Client: The target is the UPF0102 protein ELI_05985 from Erythrobacter litoralis. Where does my 87-residue minibinder sit on it?

Target: MKRQIAERSGRDGERRAALWLRAKGWSILAQRVKTPRGEIDLVAKRGKLVAFVEVKWRKTRAELDHAIDEYRLSRVAAAAEAIAHDYAQDGEDYRIDVILLAPGSFPRHIANAWQP

Starting binder: MDEALKEIIKILEKYKKEGVKYRIAPSREGNIPKVSIIMKYEGKKNEEDLFYDIKDPNAKKQVGRMLYSAIKNLKKASEDDYDYEEE

Backbone model:
């Protein structure tokens, strides 16, 4: 029961992030994408831009302003780089985005979160 | 059956001959078509969801590219898994 609740919360977070992105004009291409370098939560596209999106929960609204773990982002970036050519076609760009969620708050969308 | 779903099945049936076992579950998220795909190959498993817009003339091509990517990576996982560690 506890495991099933945690899994529903994780899927709810991804669904909430997808709805938020769709409301902002993004199309969702895929979710839970496995790569040799790790897993990507969501892949979204708007025009000629593909975003590889990390979705993270924060415990409280105040924590939405907390810094993003740069090590985690480097892993997401490596995963995205491994598959970027299959998702972003000629003339398209890709980037790494983060969506932060907290109970009772609108999502915080951090565009282009990974800039080496 | 829409063209994107037909393409997914066509690709999966091709790789079934190469030993990739699969299961699919078409569904929707709201009004947006979704296909949940589970693939197994040589003891490795991939599970992901693909979305597409049936009115997008590029949907078939995009979904095909994403699925080929997933199959390629699944097959490589059996070759490099022990060399693919968190070091």
């Amino acid at each position: 029961m506890k495991r099933q609740i945690a899994e529903r919360s994780g899927r709810d977070g991804e669904r909430r992030a997808a709805l938020w992105l769709r409301a902002k004009g993004w199309s969702i291409l895929a979710q839970r994408v496995k790569t040799p370098r790790g897993e990507i939560d969501l892949v979204a596209k708007r025009g000629k831009l593909v975003a590889f999106v990390e979705v993270k929960w924060r415990k409280t609204r105040a924590e939405l302003d907390h810094a993003i773990d740069e090590y985690r982002l480097s892993r997401v970036a490596a995963a995205a780089e491994a598959i970027a050519h299959d998702y972003a076609q000629d003339g398209e760009d890709y980037r790494i985005d983060v969506i932060l969620l907290a109970p009772g708050s609108f999502p915080r969308h951090i565009a282009n979160a990974w800039q080496p | 059956m829409d063209e994107a779903l037909k393409e997914i099945i066509k690709i999966l049936e091709k790789y079934k001959k190469e030993g990739v076992k699969y299961r699919i579950a078409p569904s929707r998220e709201g009004n947006i078509p979704k296909v949940s795909i589970i693939m197994k190959y040589e003891g490795k498993k991939n599970e992901e969801d693909l979305f597409y817009d049936i009115k997008d003339p590029n949907a078939k091509k995009q979904v095909g590219r994403m699925l080929y990517s997933a199959i390629k990576n699944l097959k490589k996982a059996s070759e490099d898994d022990y060399d693919y560690e968190e070091e």

Consultant: Along the target strand around L29 and Q31, reaching P36 and the helical residues R22, D86 and Y87. Binder strand 3 pairs with that strand, and binder helix 2 lies alongside. All structures and outcomes here are computed, with no experiment to confirm them.

Client: Binder E47, on strand 3, only grazes target R32. Is E47D a gain or a loss for binding?

Consultant: A predicted gain, so this candidate becomes the reference, the design that further substitutions build on. D47 forms salt bridges with target R11 and R32 and a backbone hydrogen bond with target K34. The shorter acid may fit this basic patch better.

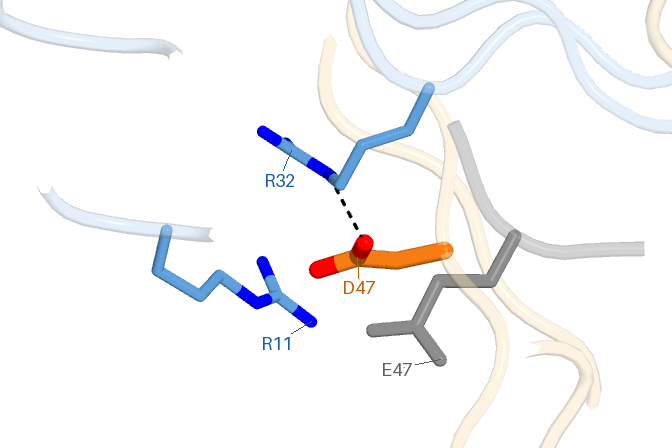
E47D beside target R11 and R32, with the old side chain gray, the new one orange and target residues blue. In every panel, a dashed line is a polar contact in that particular model; the discussion ignores those that don't recur across predictions.

Client: Binder K40 on strand 2, and N58 and A70 on helix 2, have no lasting contacts. What does K40F+N58D+A70Q do to binding?

Consultant: Predicted binding becomes far weaker. No reliable placement emerges, so contacts cannot explain why.

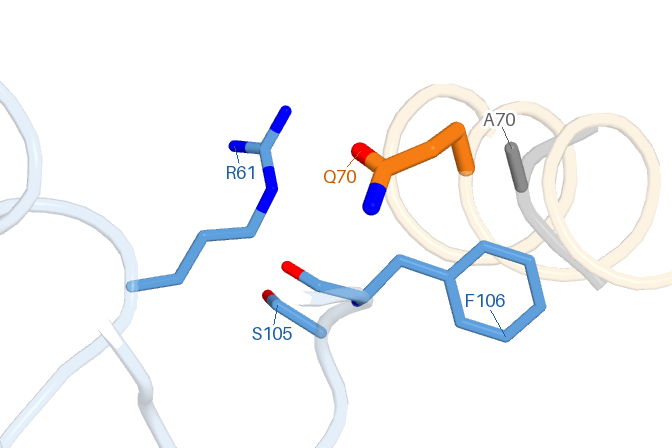
A70Q near target R61, S105 and F106, with the old binder overlaid on the new pose.

Client: Binder K34 hydrogen-bonds to target S27, D47 holds the basic patch, and E48 touches target R32, V33 and K34. Is binding preserved, improved or reduced by K34Q+D47E+E48I?

Consultant: Greatly reduced, in the prediction. Q34 bonds to target R22, E47 keeps the salt bridges, and I48 meets target V33. Binder E29 loses its bridge to target R22, which may contribute.

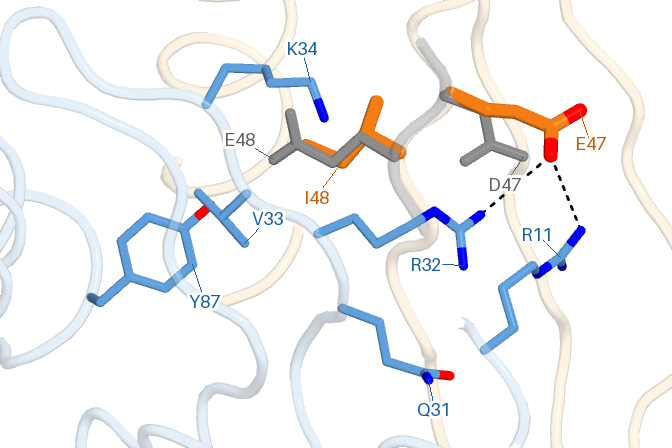
E48I and D47E beside target R11, R32, V33 and K34.

Client: Binder N73, on helix 2, touches target K34, T35 and P36, while E48 lies against target R32 and V33 and N58 is free. Is E48I+N58D+N73L worse than the reference?

Consultant: Yes, it is predicted to bind far worse. The pose changes, with I48 on target F106 and L73 against target R16, W20, F106 and P107. The added hydrophobic groups may favor another surface.

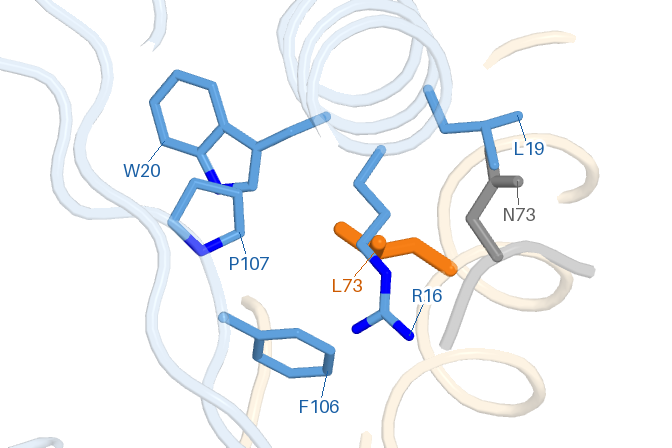
N73L near target R16, W20, F106 and P107, with the old binder overlaid on the new pose.

Client: Binder E29 pairs with target R22, R65 bonds to the target H85 backbone, and E87 brushes target R72. Would E29W+R65Y+E87Y disrupt binding?

Consultant: Yes, severely, the prediction suggests. The binder finds no dependable pose; trading charged contacts for bulky rings is one possible cause.

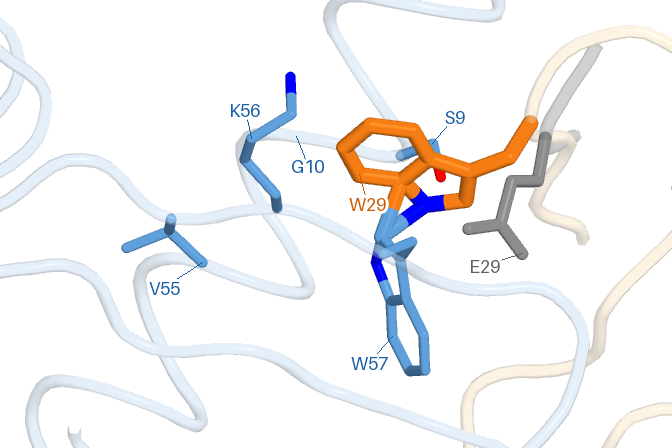
E29W near target S9, V55 and W57, with the old binder overlaid on the new pose.

Client: Binder M66, on helix 2, rests against target L29 and Y87, K34 bonds to target S27, and K76 is free. Is K34Q+M66Q+K76A a gain or a loss?

Consultant: A large predicted loss, with no settled pose. Polar glutamine may suit the hydrophobic patch under M66 poorly, though its effect is not isolated.

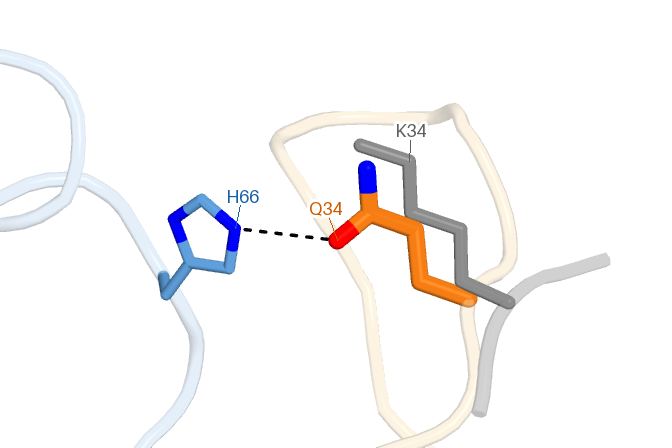
K34Q near target H66, with the old binder overlaid on the new pose.

Client: Binder E48 touches target R32, V33 and K34, while Y68 and A70 lack steady partners. What follows from E48I+Y68R+A70Q?

Consultant: Modelled binding becomes stronger, making this the reference. The pose shifts: I48 covers target A30 and V33, Q70 hydrogen-bonds to target Y87 and the K34 backbone, and R68 stays free. Nonpolar packing beside an anchoring amide plausibly helps, but E48I and A70Q also appear in losing candidates, so context seems to matter.

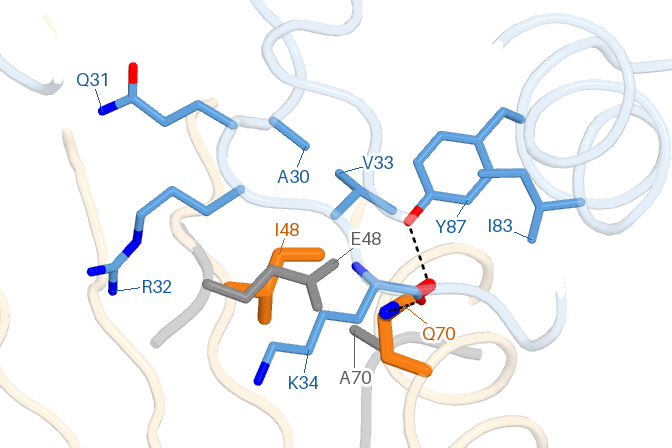
E48I and A70Q beside target A30, V33, K34 and Y87.

Client: Binder Q62 skims target L29, K45, D86 and Y87, M66 covers target L29 and Y87, and Q70 makes those new bonds. Does Q62R+M66I+Q70A preserve, improve or reduce binding?

Consultant: It slightly reduces predicted binding. R62 bridges to target E92 but approaches the like-charged target K45, I66 keeps the packing, and A70 loses contact. The new bridge may not repay those costs.

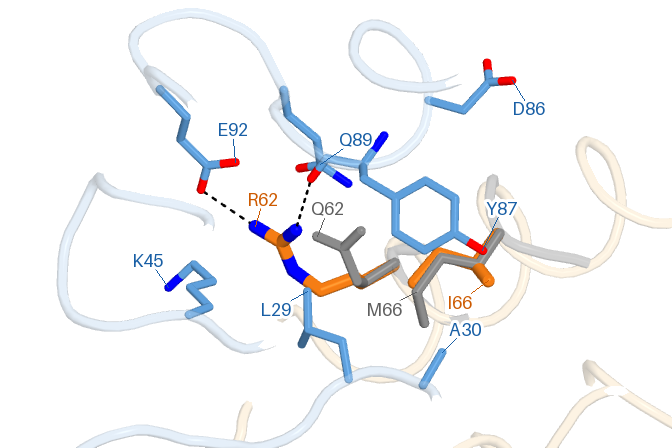
Q62R and M66I beside target L29, K45, Y87 and E92.

Client: Binder R65 now leans on target Q89. Does R65Q make a worse binder?

Consultant: No, expected binding is about the same, and the reference stays. Q65 only brushes target D86 and Q89, suggesting that the arginine adds little here.

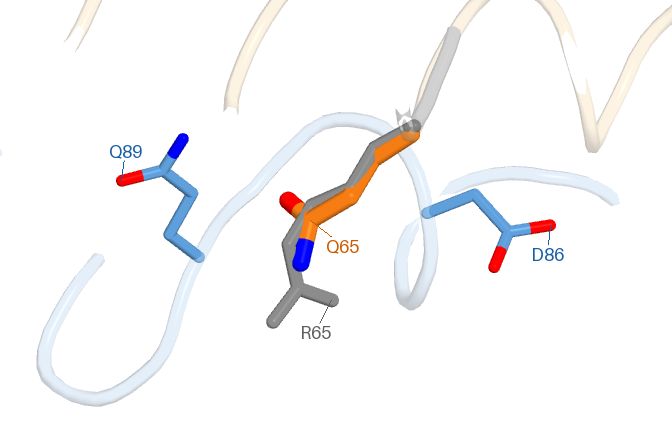
R65Q beside target D86 and Q89.

Client: Binder I32 rests on target R22, binder K45 grazes target K34, and S69 hydrogen-bonds to target D86. Would I32Q+K45Q+S69E disrupt binding?

Consultant: Yes, predicted binding falls sharply. Q32 bonds to target R22 and I28, and Q45 to target K34, but E69 puts an acid against target D86. That repulsion is a likely contributor.

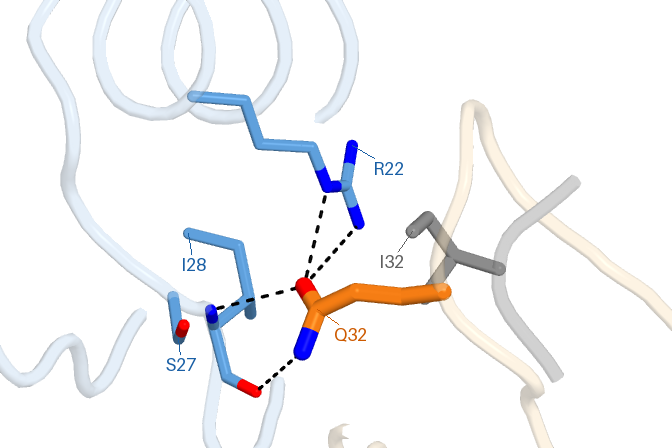
I32Q beside target R22, S27 and I28.

Client: Binder A4 in helix 1 and loop residues S78 and E79 have no stable contacts. Is A4P+S78L+E79L a gain or a loss?

Consultant: A slight computed gain, and all three enter the reference. L78 meets target P36, L79 lies across target K34, T35 and P36, and P4 stays clear. The leucines probably add nonpolar cover around the target proline.

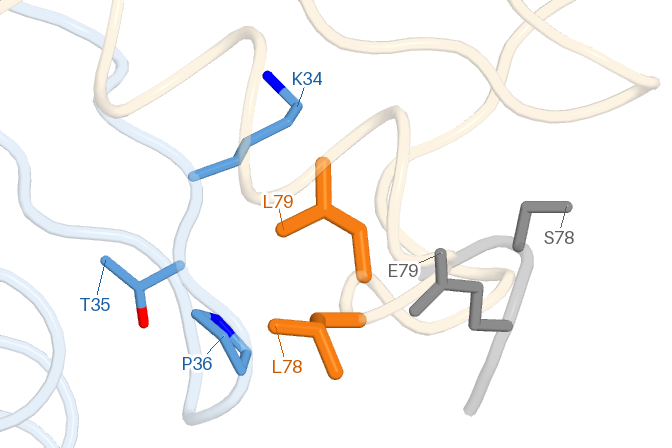
E79L and S78L beside target K34, T35 and P36, with the old binder overlaid on the new pose.

Client: Binder Q62 contacts target L29 and the Y87 backbone, K72 bridges to target D86, and D83 skims target K34. How does Q62F+K72N+D83E affect binding?

Consultant: It becomes much weaker in the prediction. F62 packs against target L29 and Y87 without the hydrogen bond, N72 loses contact, and E83 pairs with target K2. Losing polar anchors on helix 2 may be responsible.

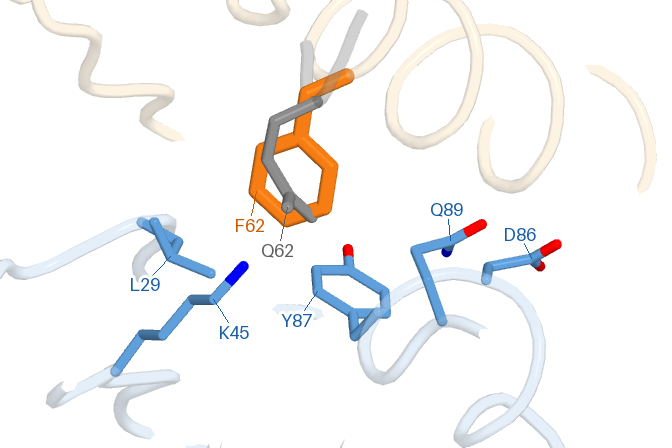
Q62F beside target L29, D86 and Y87.

Client: Binder D47 bridges to target R32 and K34, R65 bonds to target H85, and L78 covers target P36. Is binding preserved, improved or reduced after D47A+R65K+L78N?

Consultant: Reduced, as modelled. K65 bonds to target Q89, but A47 cannot form salt bridges and N78 leaves the proline. Either loss could matter.

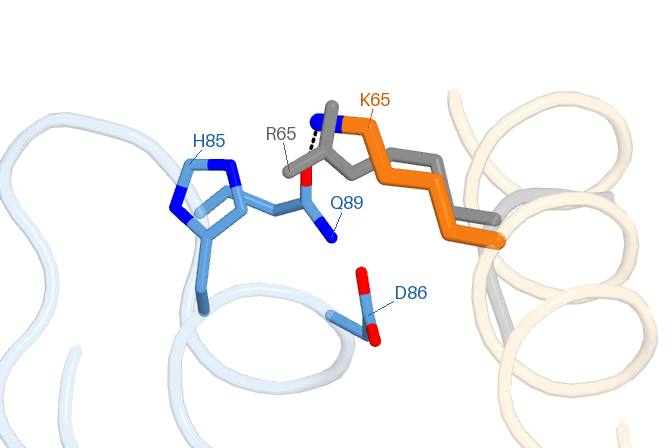
R65K beside target H85, D86 and Q89.

Client: Binder F51, on strand 3, spans target I28 through Q31, while D47 and R65 have the partners just mentioned. Is D47K+F51I+R65Q worse than the reference?

Consultant: Yes, predicted binding is far worse, with no trustworthy pose. R65Q alone is about neutral, so suspicion falls on a lysine facing basic residues, the missing aromatic ring, or both.

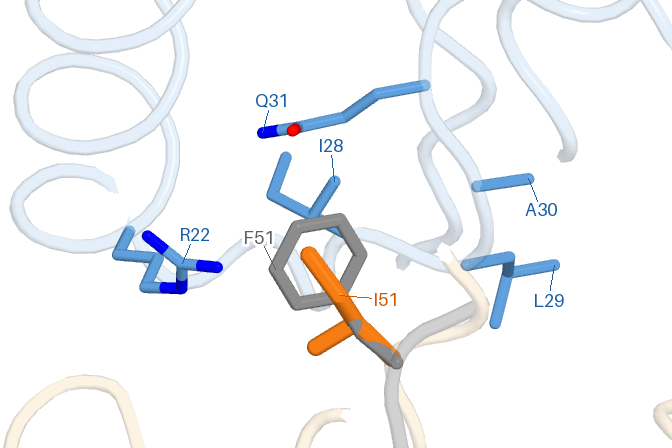
F51I beside target I28, L29, A30 and Q31.

Client: Binder I48 covers target A30 and V33, and L78 and L79 sit against target P36. Would the reversion I48E+L78S+L79E disrupt binding?

Consultant: Yes, computed binding weakens. E48 recovers its earlier contacts, but S78 and E79 disengage, which supports a role for hydrophobic packing along this stretch.

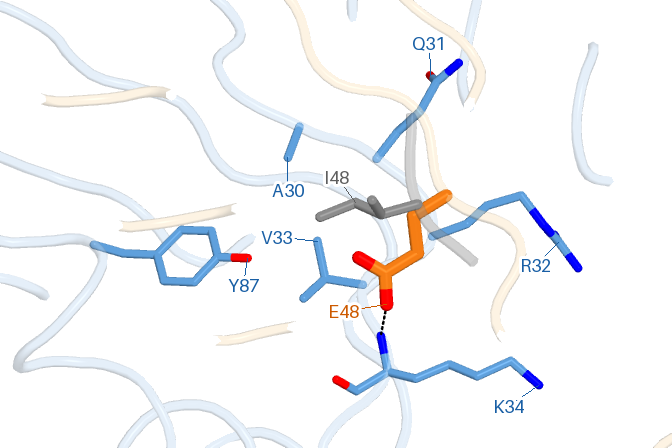
I48E beside target A30, R32, V33 and K34.

Client: Binder K34 grazes target Q31, N46 grazes target K34, and L78 rests on target P36. Is K34E+N46T+L78D a gain or a loss?

Consultant: A predicted loss. E34 bridges to target R15 and T46 meets target K34, but D78 loses contact, and binder E29 and I32 leave target R22. Those losses seem to outweigh the additions.

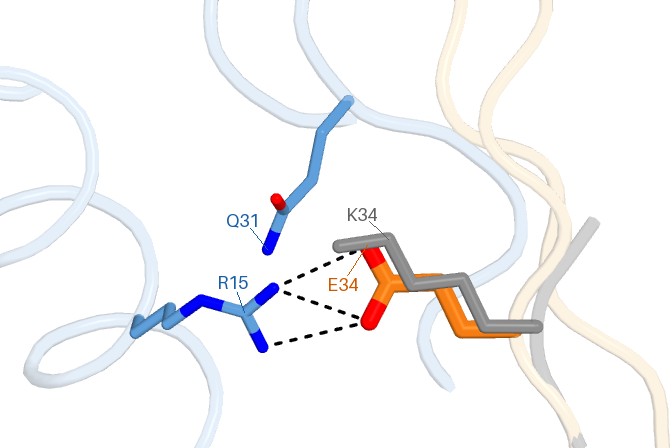
K34E beside target R15 and Q31.

Client: Binder M66 lies on target L29 and Y87. What consequence does M66L have?

Consultant: Essentially none for predicted binding, so M66 stays. L66 keeps only target Y87, suggesting that another hydrophobic side chain can serve.

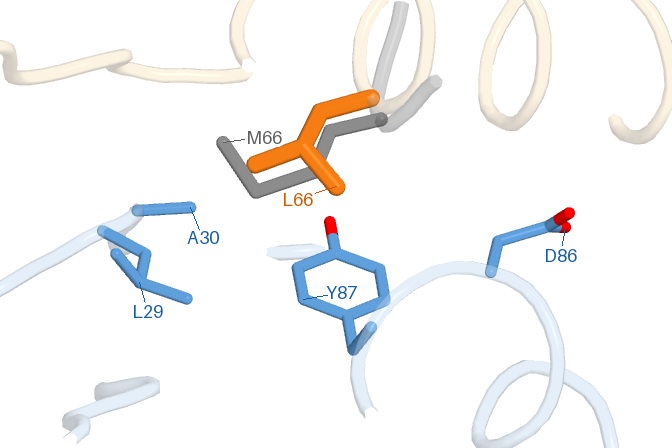
M66L beside target L29 and Y87.

Client: Binder L50 brushes target L29 and A30, L78 covers target P36, and D83 skims target K34. Does L50V+L78W+D83E preserve, improve or reduce binding?

Consultant: Expected binding is slightly reduced. V50 remains marginal, and W78 and E83 have no steady partners. Tryptophan may fit the proline less well than leucine does.

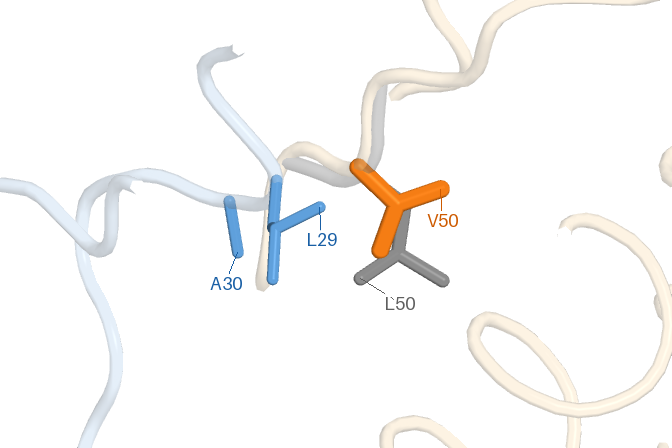
L50V beside target L29 and A30.

Client: Which candidate is best overall?

Consultant: The one carrying A4P+E47D+E48I+Y68R+A70Q+S78L+E79L. It is predicted to bind far better than the start, with a confidently modelled interface.

Its sequence: MDEPLKEIIKILEKYKKEGVKYRIAPSREGNIPKVSIIMKYEGKKNDIDLFYDIKDPNAKKQVGRMLRSQIKNLKKALLDDYDYEEE

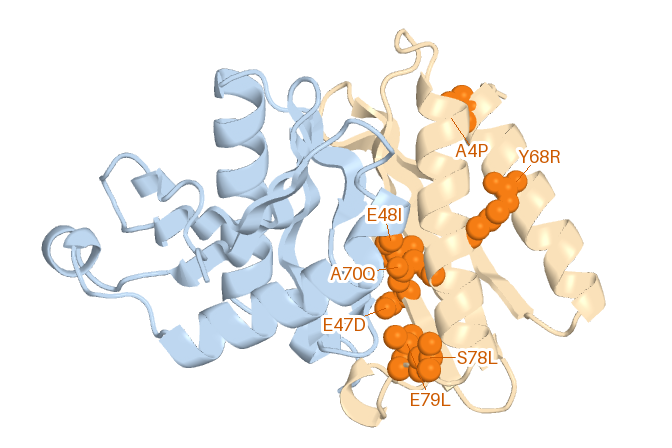
The final complex, with the target pale blue, the binder pale orange and side chains changed from the start as orange spheres.

Client: What does this target want from a binder?

Consultant: The predictions favor a paired strand with aspartate at binder position 47 facing target R32 and K34, isoleucine at 48 over target A30 and V33, D49 bonding to target Q31, and the F51 ring across target I28 through Q31. Nearby, binder E29 and I32 hold target R22.

On helix 2, they favor a hydrophobic residue at 66, glutamines at 62 and 70 bonding to target Y87, and S69 and K72 complementing target D86, while position 65 tolerates glutamine. Loop leucines at 78 and 79 appear to add a little around target P36.

They disfavor a positive charge at 47, an acid at 69, polar residues at 66 or 78, and removal of F51 or K72. These warnings come from combined substitutions, so each remains an inference.